A binder at this site on the Cupin type-2 domain-containing protein had to accommodate mixed chemistry: tryptophan rings, loops rich in proline and glycine, and a lysine among several acidic side chains. Covering the nonpolar groups of such a surface risks taking water away from the charged ones. A series of nanobody (VHH) variants was ranked against it. All structures were computed, and each effect reflects a model's assessment of the predicted interface rather than a measurement.

Target sequence: MEISPNGSRASSIGPAENFTGHARRDPLFTAPAPSRMMGGSVTFDAGARTVWHTHPVGQMLVITSGAGRVGSWGGPVRDVGPGDVVWFAPGEKHWHGAAPDVGMSHIAIVEAEDGVSSDWLEPVTEAQYIGEAWS

Starting nanobody: QWQLVESGGGLVQAGGSLRLSCTASGFTSSIYMTVWYRQTAGNEREWVAFITKTGYTRYADSVKGRFTISRDNAKNTVYLQMNSLKPEDTAVYYCAADAKRGKKYEEYWGQGTPVTVSS

Modelled complex:
């Protein structure tokens, strides 16, 4: 049994190449082999979001606070709130972030495949973020 | 040069079936996601289904159990098998693909194939 006390894990700022606006990342765990599970908490300022990205074995989000928005490529933007669980399928191109006027935080859980957990792509445009363009 | 071409649309009576094809031509080794959507006479766009690079599929509630999306990688073709067609399925059907070329992502859109379901 391993306990990682609250406050023992250093935060980081989401790099501008992977985020629009300000996002704080708080690592939760990287499981030792044979597990490939990885997890973190992300806190988005209002209007902030990831770029488009994929995960080779999928991504689960648990919305923990605030008001969120999510998008899948070629589909509509969806609003999400605390307690919602979002599953993105392996290879599904997607994004997630906060609502325009309210911040959001979520837990993200992913699994690495051959040492890769994510493939980061292009920024989400303002038109895509507000739901005026589906892709 | 990459190109998407839809085919298989036409006129069919209610309860009938059609199989739409979306064929990618050119060098397309990195298609991440292919989507079918449709646009009705009222100009409403409705997402229909998607298939990912790894073969995962999702369907709109309006077509679940009637439509099946699939892929033949040898032919670079994504199919939409449409069964138990209803007049409400009448629309122009479009496929779209998002593909990686080097470090850039490029979106490809078909021109559409019309489907008419008569009562």

Each candidate was compared with its parent, the best design up to that point. Numbering is sequential along each chain, and residues belong to the nanobody unless assigned to the target.

## Candidate 1

Introducing Tyr105→Glu in CDR3 gave no appreciable shift in predicted binding. The tyrosine had rested against target Leu121, whereas the glutamate formed a salt bridge with target Lys93 but lay against target Glu122. Attraction and repulsion may have cancelled. The parent was kept.

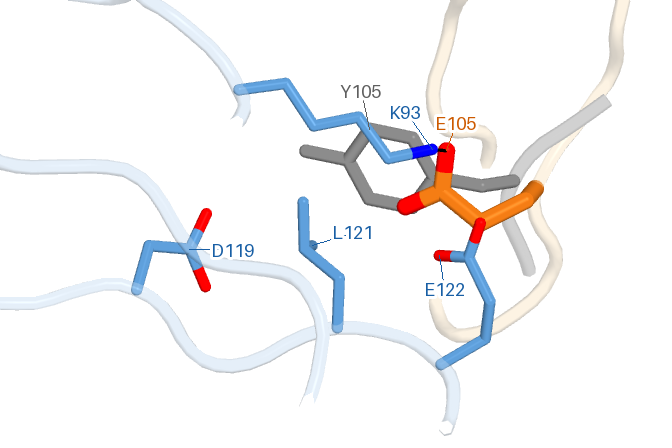
Tyr105→Glu, with the old side chain in gray, the new one in orange, and target Lys93, Asp119, Leu121 and Glu122 in blue. In every panel, a dashed line is a polar contact in that particular model; the discussion ignores those that don't recur across predictions.

## Candidate 2

Once Tyr32→Ser (CDR1) and Glu107→Leu (CDR3) were introduced, the predicted interaction weakened greatly. Tyr32 had contacted target Thr54 and hydrogen-bonded to target Asp119, while Glu107 had met target Trp73 and Ser135, hydrogen-bonding to the tryptophan. The variant could not be placed reliably, and the pair was dropped with neither mutation singled out.

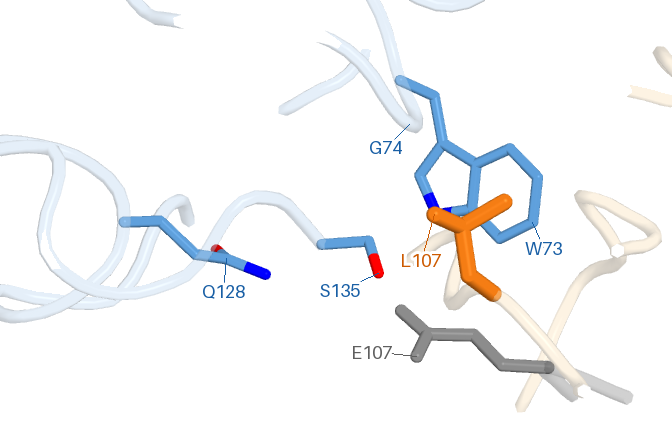
Glu107→Leu laid onto the parent's pose, with target Trp73, Gly74, Gln128 and Ser135.

## Candidate 3

When Tyr32→Ile and Lys53→Asn (CDR2) were made, recognition of the target was predicted to improve. Ile32 gave up the hydrogen bond to target Asp119 and only grazed target Thr54, Gly91, Lys93 and Leu121. Asn53 brushed target Gly91, where lysine had made no consistent contact. These faint contacts did not explain the gain. Both mutations were carried forward.

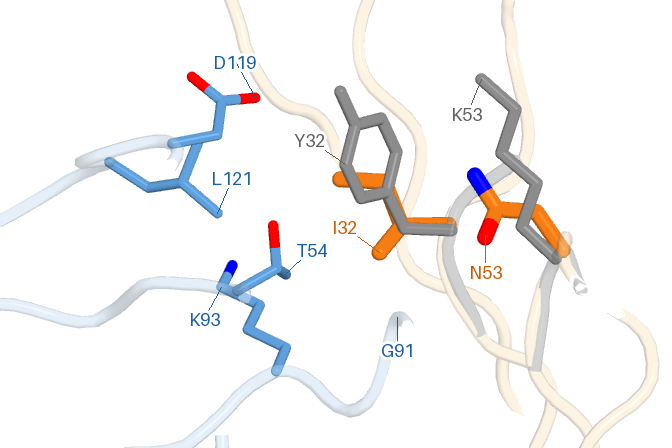
Tyr32→Ile and Lys53→Asn, with target Thr54, Gly91, Lys93, Asp119 and Leu121.

## Candidate 4

Against the parent, Glu107→Met ranked far worse in the prediction. The glutamate had lain against target Trp73 and hydrogen-bonded to target Ser135, despite the nearby like charge of target Glu122. Methionine yielded no dependable binding mode and was rejected. This parent may have relied on the polar contact.

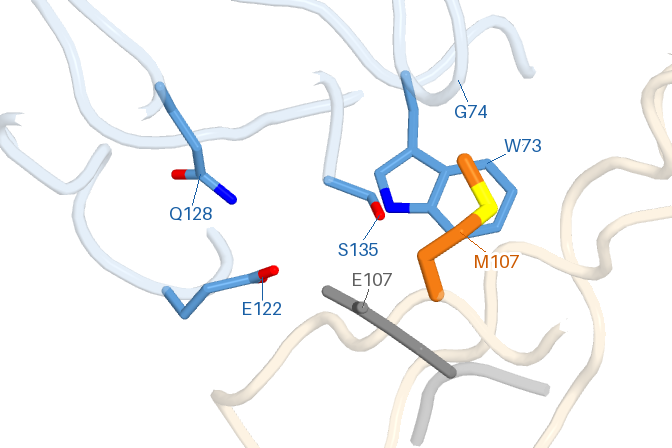
Glu107→Met laid onto the parent's pose, with target Trp73, Glu122, Gln128 and Ser135.

## Candidate 5

With Arg58→Ile (CDR2) and Asp98→Tyr (CDR3) applied, expected binding was sharply reduced. Arg58 had only skimmed target Trp87, but Asp98 had sat against target Trp73 and formed a salt bridge with target Lys93. The new complex was uncertain, and both mutations were discarded. Crowding by tyrosine was a plausible cause, though it was not tested alone.

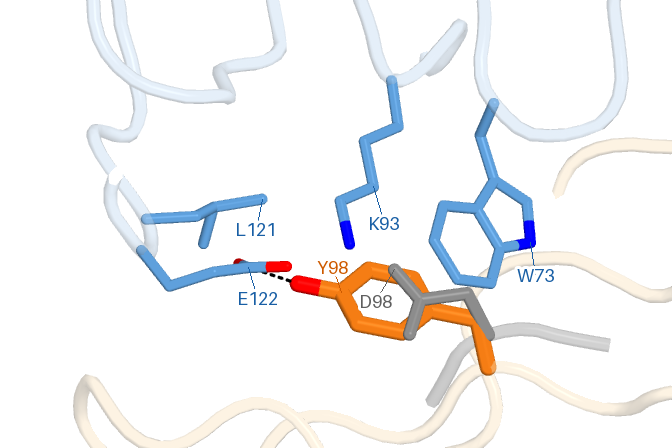
Asp98→Tyr, with target Trp73, Lys93, Leu121 and Glu122.

## Candidate 6

Val35→Tyr in CDR1 was predicted to be strongly affinity-reducing. Valine had fitted against target Trp73 and Gly74, where there was probably too little room for a phenol ring. No trustworthy pose emerged, and valine was retained.

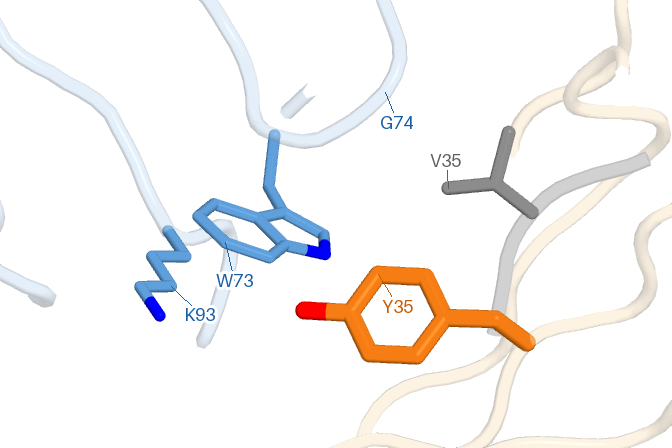
Val35→Tyr, with target Trp73, Gly74 and Lys93.

## Candidate 7

Introducing Thr54→Leu in CDR2 improved predicted binding. Threonine had contacted target Pro90 and hydrogen-bonded to its backbone, whereas leucine spread across target Pro56, Pro90 and Gly91. Broader nonpolar contact with the proline rings apparently outweighed the loss of both that bond and the salt bridge from Lys100 to target Asp119. This candidate became the parent.

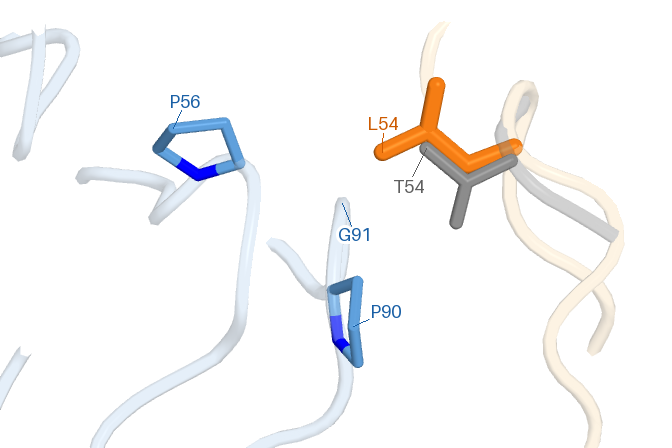
Thr54→Leu, with target Pro56, Pro90 and Gly91.

## Candidate 8

Once Leu54→Tyr and Ala96→Leu (CDR3) were in place, the modelled interaction weakened. Tyr54 still reached target Pro56 and Gly91 but left target Pro90, and Leu96 lost alanine's contact with target Trp73. The nanobody also shifted: Met33, Val35 and Arg45 parted from target Glu92, Gly74 and Trp134, respectively, while Ile32 met target Leu121 and Trp47 met target Trp73 and Gly74. Added bulk at either position may have been responsible, and neither mutation was kept.

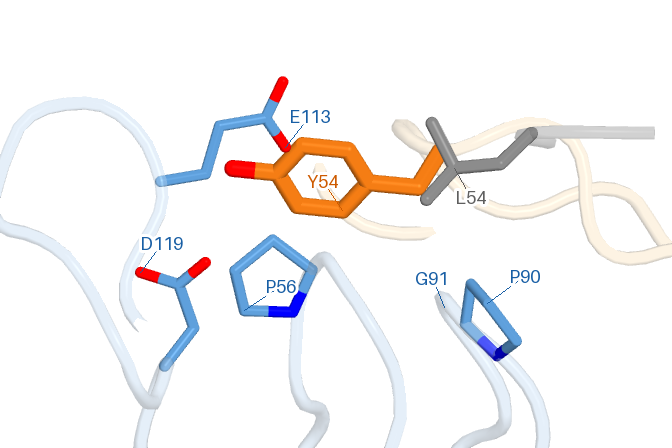
Leu54→Tyr, with target Pro56, Pro90 and Gly91.

## Candidate 9

When Glu107→Asp was made, predicted recognition deteriorated. Glutamate had touched target Trp73 and hydrogen-bonded to target Ser135, but aspartate found no stable partner. The pose shifted, with the same gains and losses elsewhere as in candidate 8. Because charge was conserved, the shorter reach was the likely cause. The parent stood.

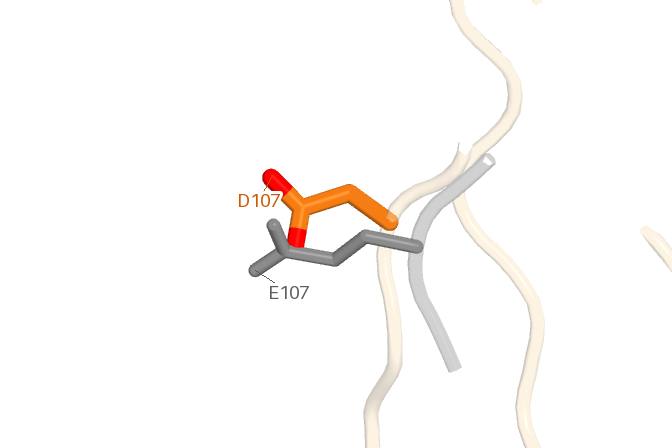
Glu107→Asp, with the parent nanobody laid onto the new pose.

## Candidate 10

Compared with the parent, Tyr56→Leu (CDR2) plus Asp98→Leu was computed to be far worse. Tyr56 had covered target Pro90, and Asp98 had made a hydrogen bond to target Trp73 besides its salt bridge to target Lys93. The variant had no reliable placement and was set aside. Leaving the lysine without this polar partner may have been costly, as may removing the aromatic ring.

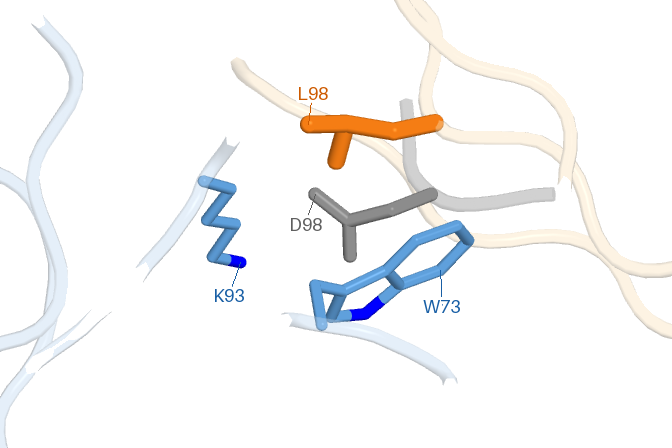
Asp98→Leu, with target Trp73 and Lys93.

## Candidate 11

With Asp98→Thr applied, predicted binding was greatly enhanced. Threonine stayed against target Trp73 and Lys93, replacing aspartate's salt bridge and tryptophan hydrogen bond with a hydrogen bond to the lysine. Framework Trp109 also gained contact with target Trp73. Aspartate had been close to target Glu122, so a small neutral side chain probably relieved repulsion while its hydroxyl still satisfied the lysine. Thr98 was adopted.

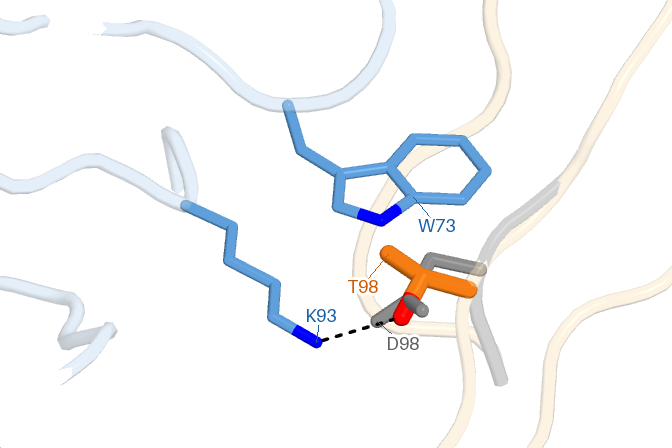
Asp98→Thr, with target Trp73 and Lys93.

## Candidate 12

Ile32→Val together with Leu54→Trp was severely affinity-reducing in the model. Ile32 had made only glancing contacts, whereas Leu54 had covered target Pro56, Pro90 and Gly91. The indole may have been too large for that patch, but the uncertain pose and the accompanying mutation left this unresolved. The pair was dropped.

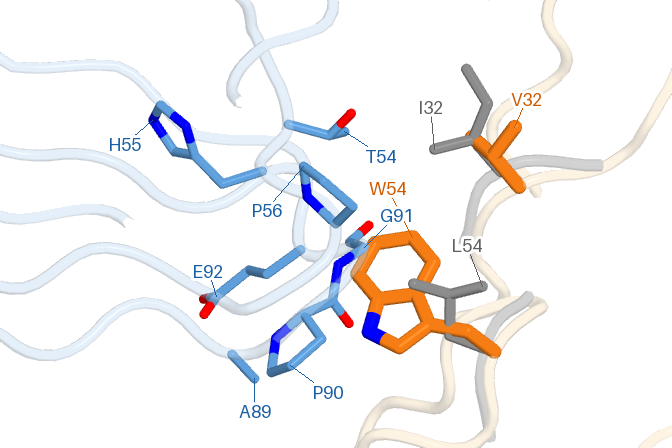
Leu54→Trp and Ile32→Val laid onto the parent's pose, with target Thr54, Pro56, Pro90 and Gly91.

## Candidate 13

Introducing Glu107→Val left predicted binding about the same. Valine kept contact with target Trp73 but not Ser135, and Trp109 slipped off the target tryptophan. Removing the charge near target Glu122 may have offset these losses. Leucine and methionine had been tried in parents carrying Asp98, so the tolerance here could reflect either the newer background or valine's shape. The parent was unchanged.

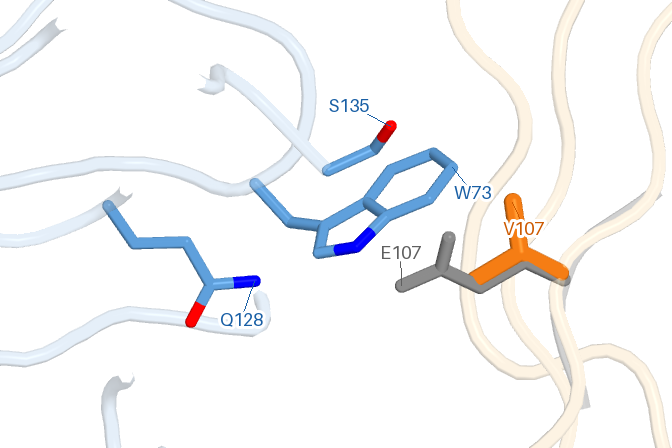
Glu107→Val, with target Trp73, Gln128 and Ser135.

## Candidate 14

Once Ala97→Gln and Glu107→Tyr were introduced in CDR3, the predicted interaction strengthened. Position 97 only brushed target Trp73, before and after. Tyr107 preserved the contacts with target Trp73 and Ser135 and added hydrogen bonds to target Glu122 and Gln128. Trp109 exchanged its packing against target Trp73 and Ser135 for a hydrogen bond to the serine. Replacing a repelled carboxylate with a hydrogen-bond donor offered a plausible explanation, although the mutations were not separated. Both were carried forward.

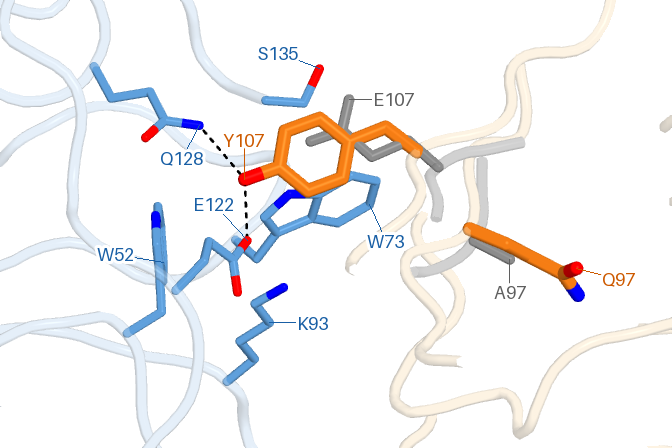
Glu107→Tyr and Ala97→Gln, with target Trp73, Glu122, Gln128 and Ser135.

## Candidate 15

When Thr52→Val was made in CDR2, modelled recognition declined. Threonine had hydrogen-bonded to the backbone of target Pro90 and contacted target Gly91 and Glu92. Valine kept only the glycine contact, and Leu54 came away from target Pro56 and Gly91. Since valine is similar in shape, the hydroxyl probably anchored this loop. Thr52 was retained.

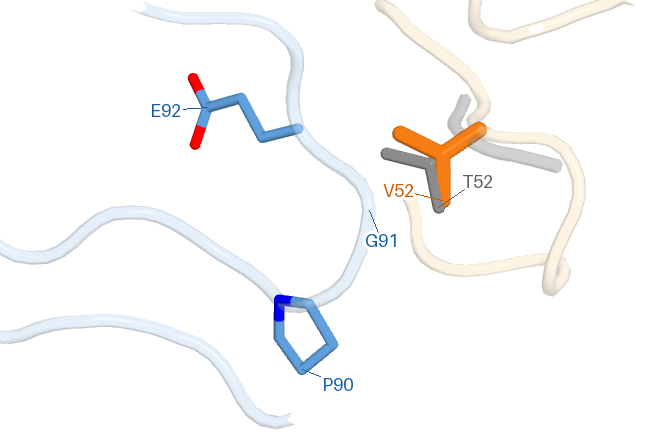
Thr52→Val, with target Pro90, Gly91 and Glu92.

## Candidate 16

Relative to the parent, Lys100→Arg in CDR3 was predicted to be roughly equivalent. Lysine had by now regained its salt bridge to target Asp119, and arginine made the same pairing, suggesting that either cation served. Lys100 stayed.

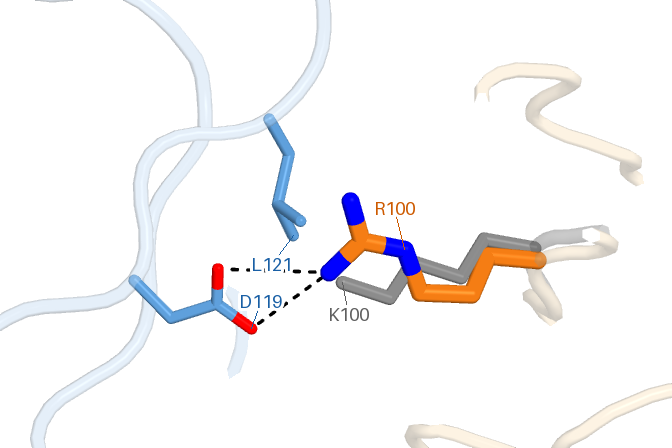
Lys100→Arg, with target Asp119 and Leu121.

## Candidate 17

With Val35→Thr and Arg58→Phe applied, computed binding was reduced. Thr35 remained against target Gly74 but traded packing against target Trp73 for a hydrogen bond to its backbone. Phe58 lost arginine's light contacts with target Trp87 and Ala89, and the bridge from Lys100 to target Asp119 disappeared. The new bond seemingly did not compensate, and both mutations were rejected.

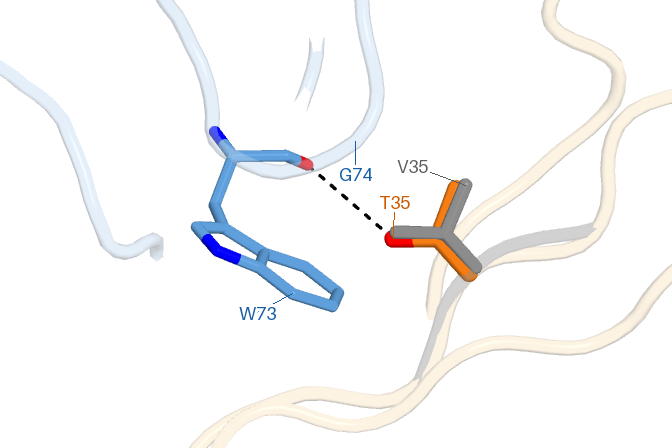
Val35→Thr, with target Trp73 and Gly74.

## Candidate 18

Thr98→Asp combined with Tyr107→Asp was predicted to reduce affinity greatly. In the parent, both residues had pressed against target Trp73, and between them they had hydrogen-bonded to target Lys93, Glu122 and Gln128. The variant could not be positioned with confidence, possibly because both carboxylates were repelled by target Glu122. It was not kept.

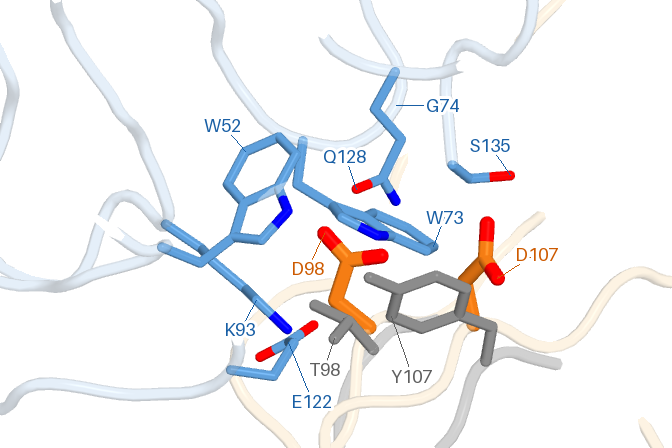
Tyr107→Asp and Thr98→Asp laid onto the parent's pose, with target Trp73, Lys93, Glu122 and Gln128.

## The resulting design

Candidate 14 was the best overall, ranking far above the start with a confidently predicted interface. It carried Tyr32→Ile, Lys53→Asn, Thr54→Leu, Ala97→Gln, Asp98→Thr and Glu107→Tyr.

Final sequence: QWQLVESGGGLVQAGGSLRLSCTASGFTSSIIMTVWYRQTAGNEREWVAFITNLGYTRYADSVKGRFTISRDNAKNTVYLQMNSLKPEDTAVYYCAQTAKRGKKYEYYWGQGTPVTVSS

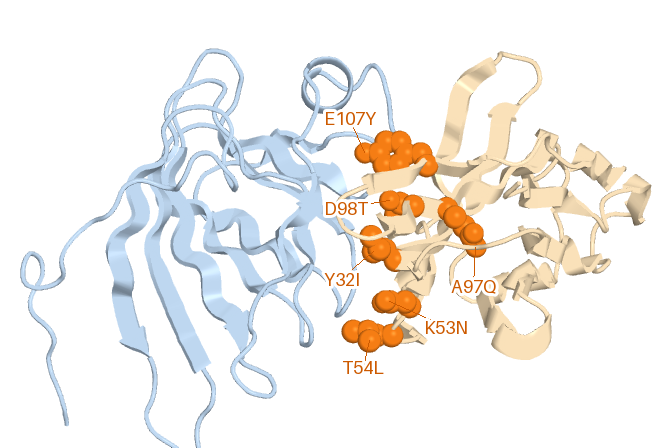
The final complex, with the target in pale blue, the nanobody in pale orange and the side chains that differ from the start as orange spheres.

The predictions favored a binder that surrounded target Trp73 with Met33, compact side chains at 35 and 96, a small neutral hydroxyl residue at 98 that also engaged target Lys93, and a tyrosine at 107 (tested only alongside Gln97) that reached target Glu122 and Gln128. Around target Pro90, they favored a hydrogen-bonding threonine at 52 and a medium-sized aliphatic residue at 54, with Tyr56 alongside. Either lysine or arginine at 100 suited target Asp119, while framework Arg45 and Trp47 covered target Trp134.

They disfavored removing the hydroxyl at 52 and placing aspartate at 98 or 107, positions near target Glu122. Methionine at 107 also fared badly in the parent tested. Candidates with larger side chains at 35, 96 or 98, or an aromatic ring at 54, all ranked lower, although only at 35 was such a mutation tested alone.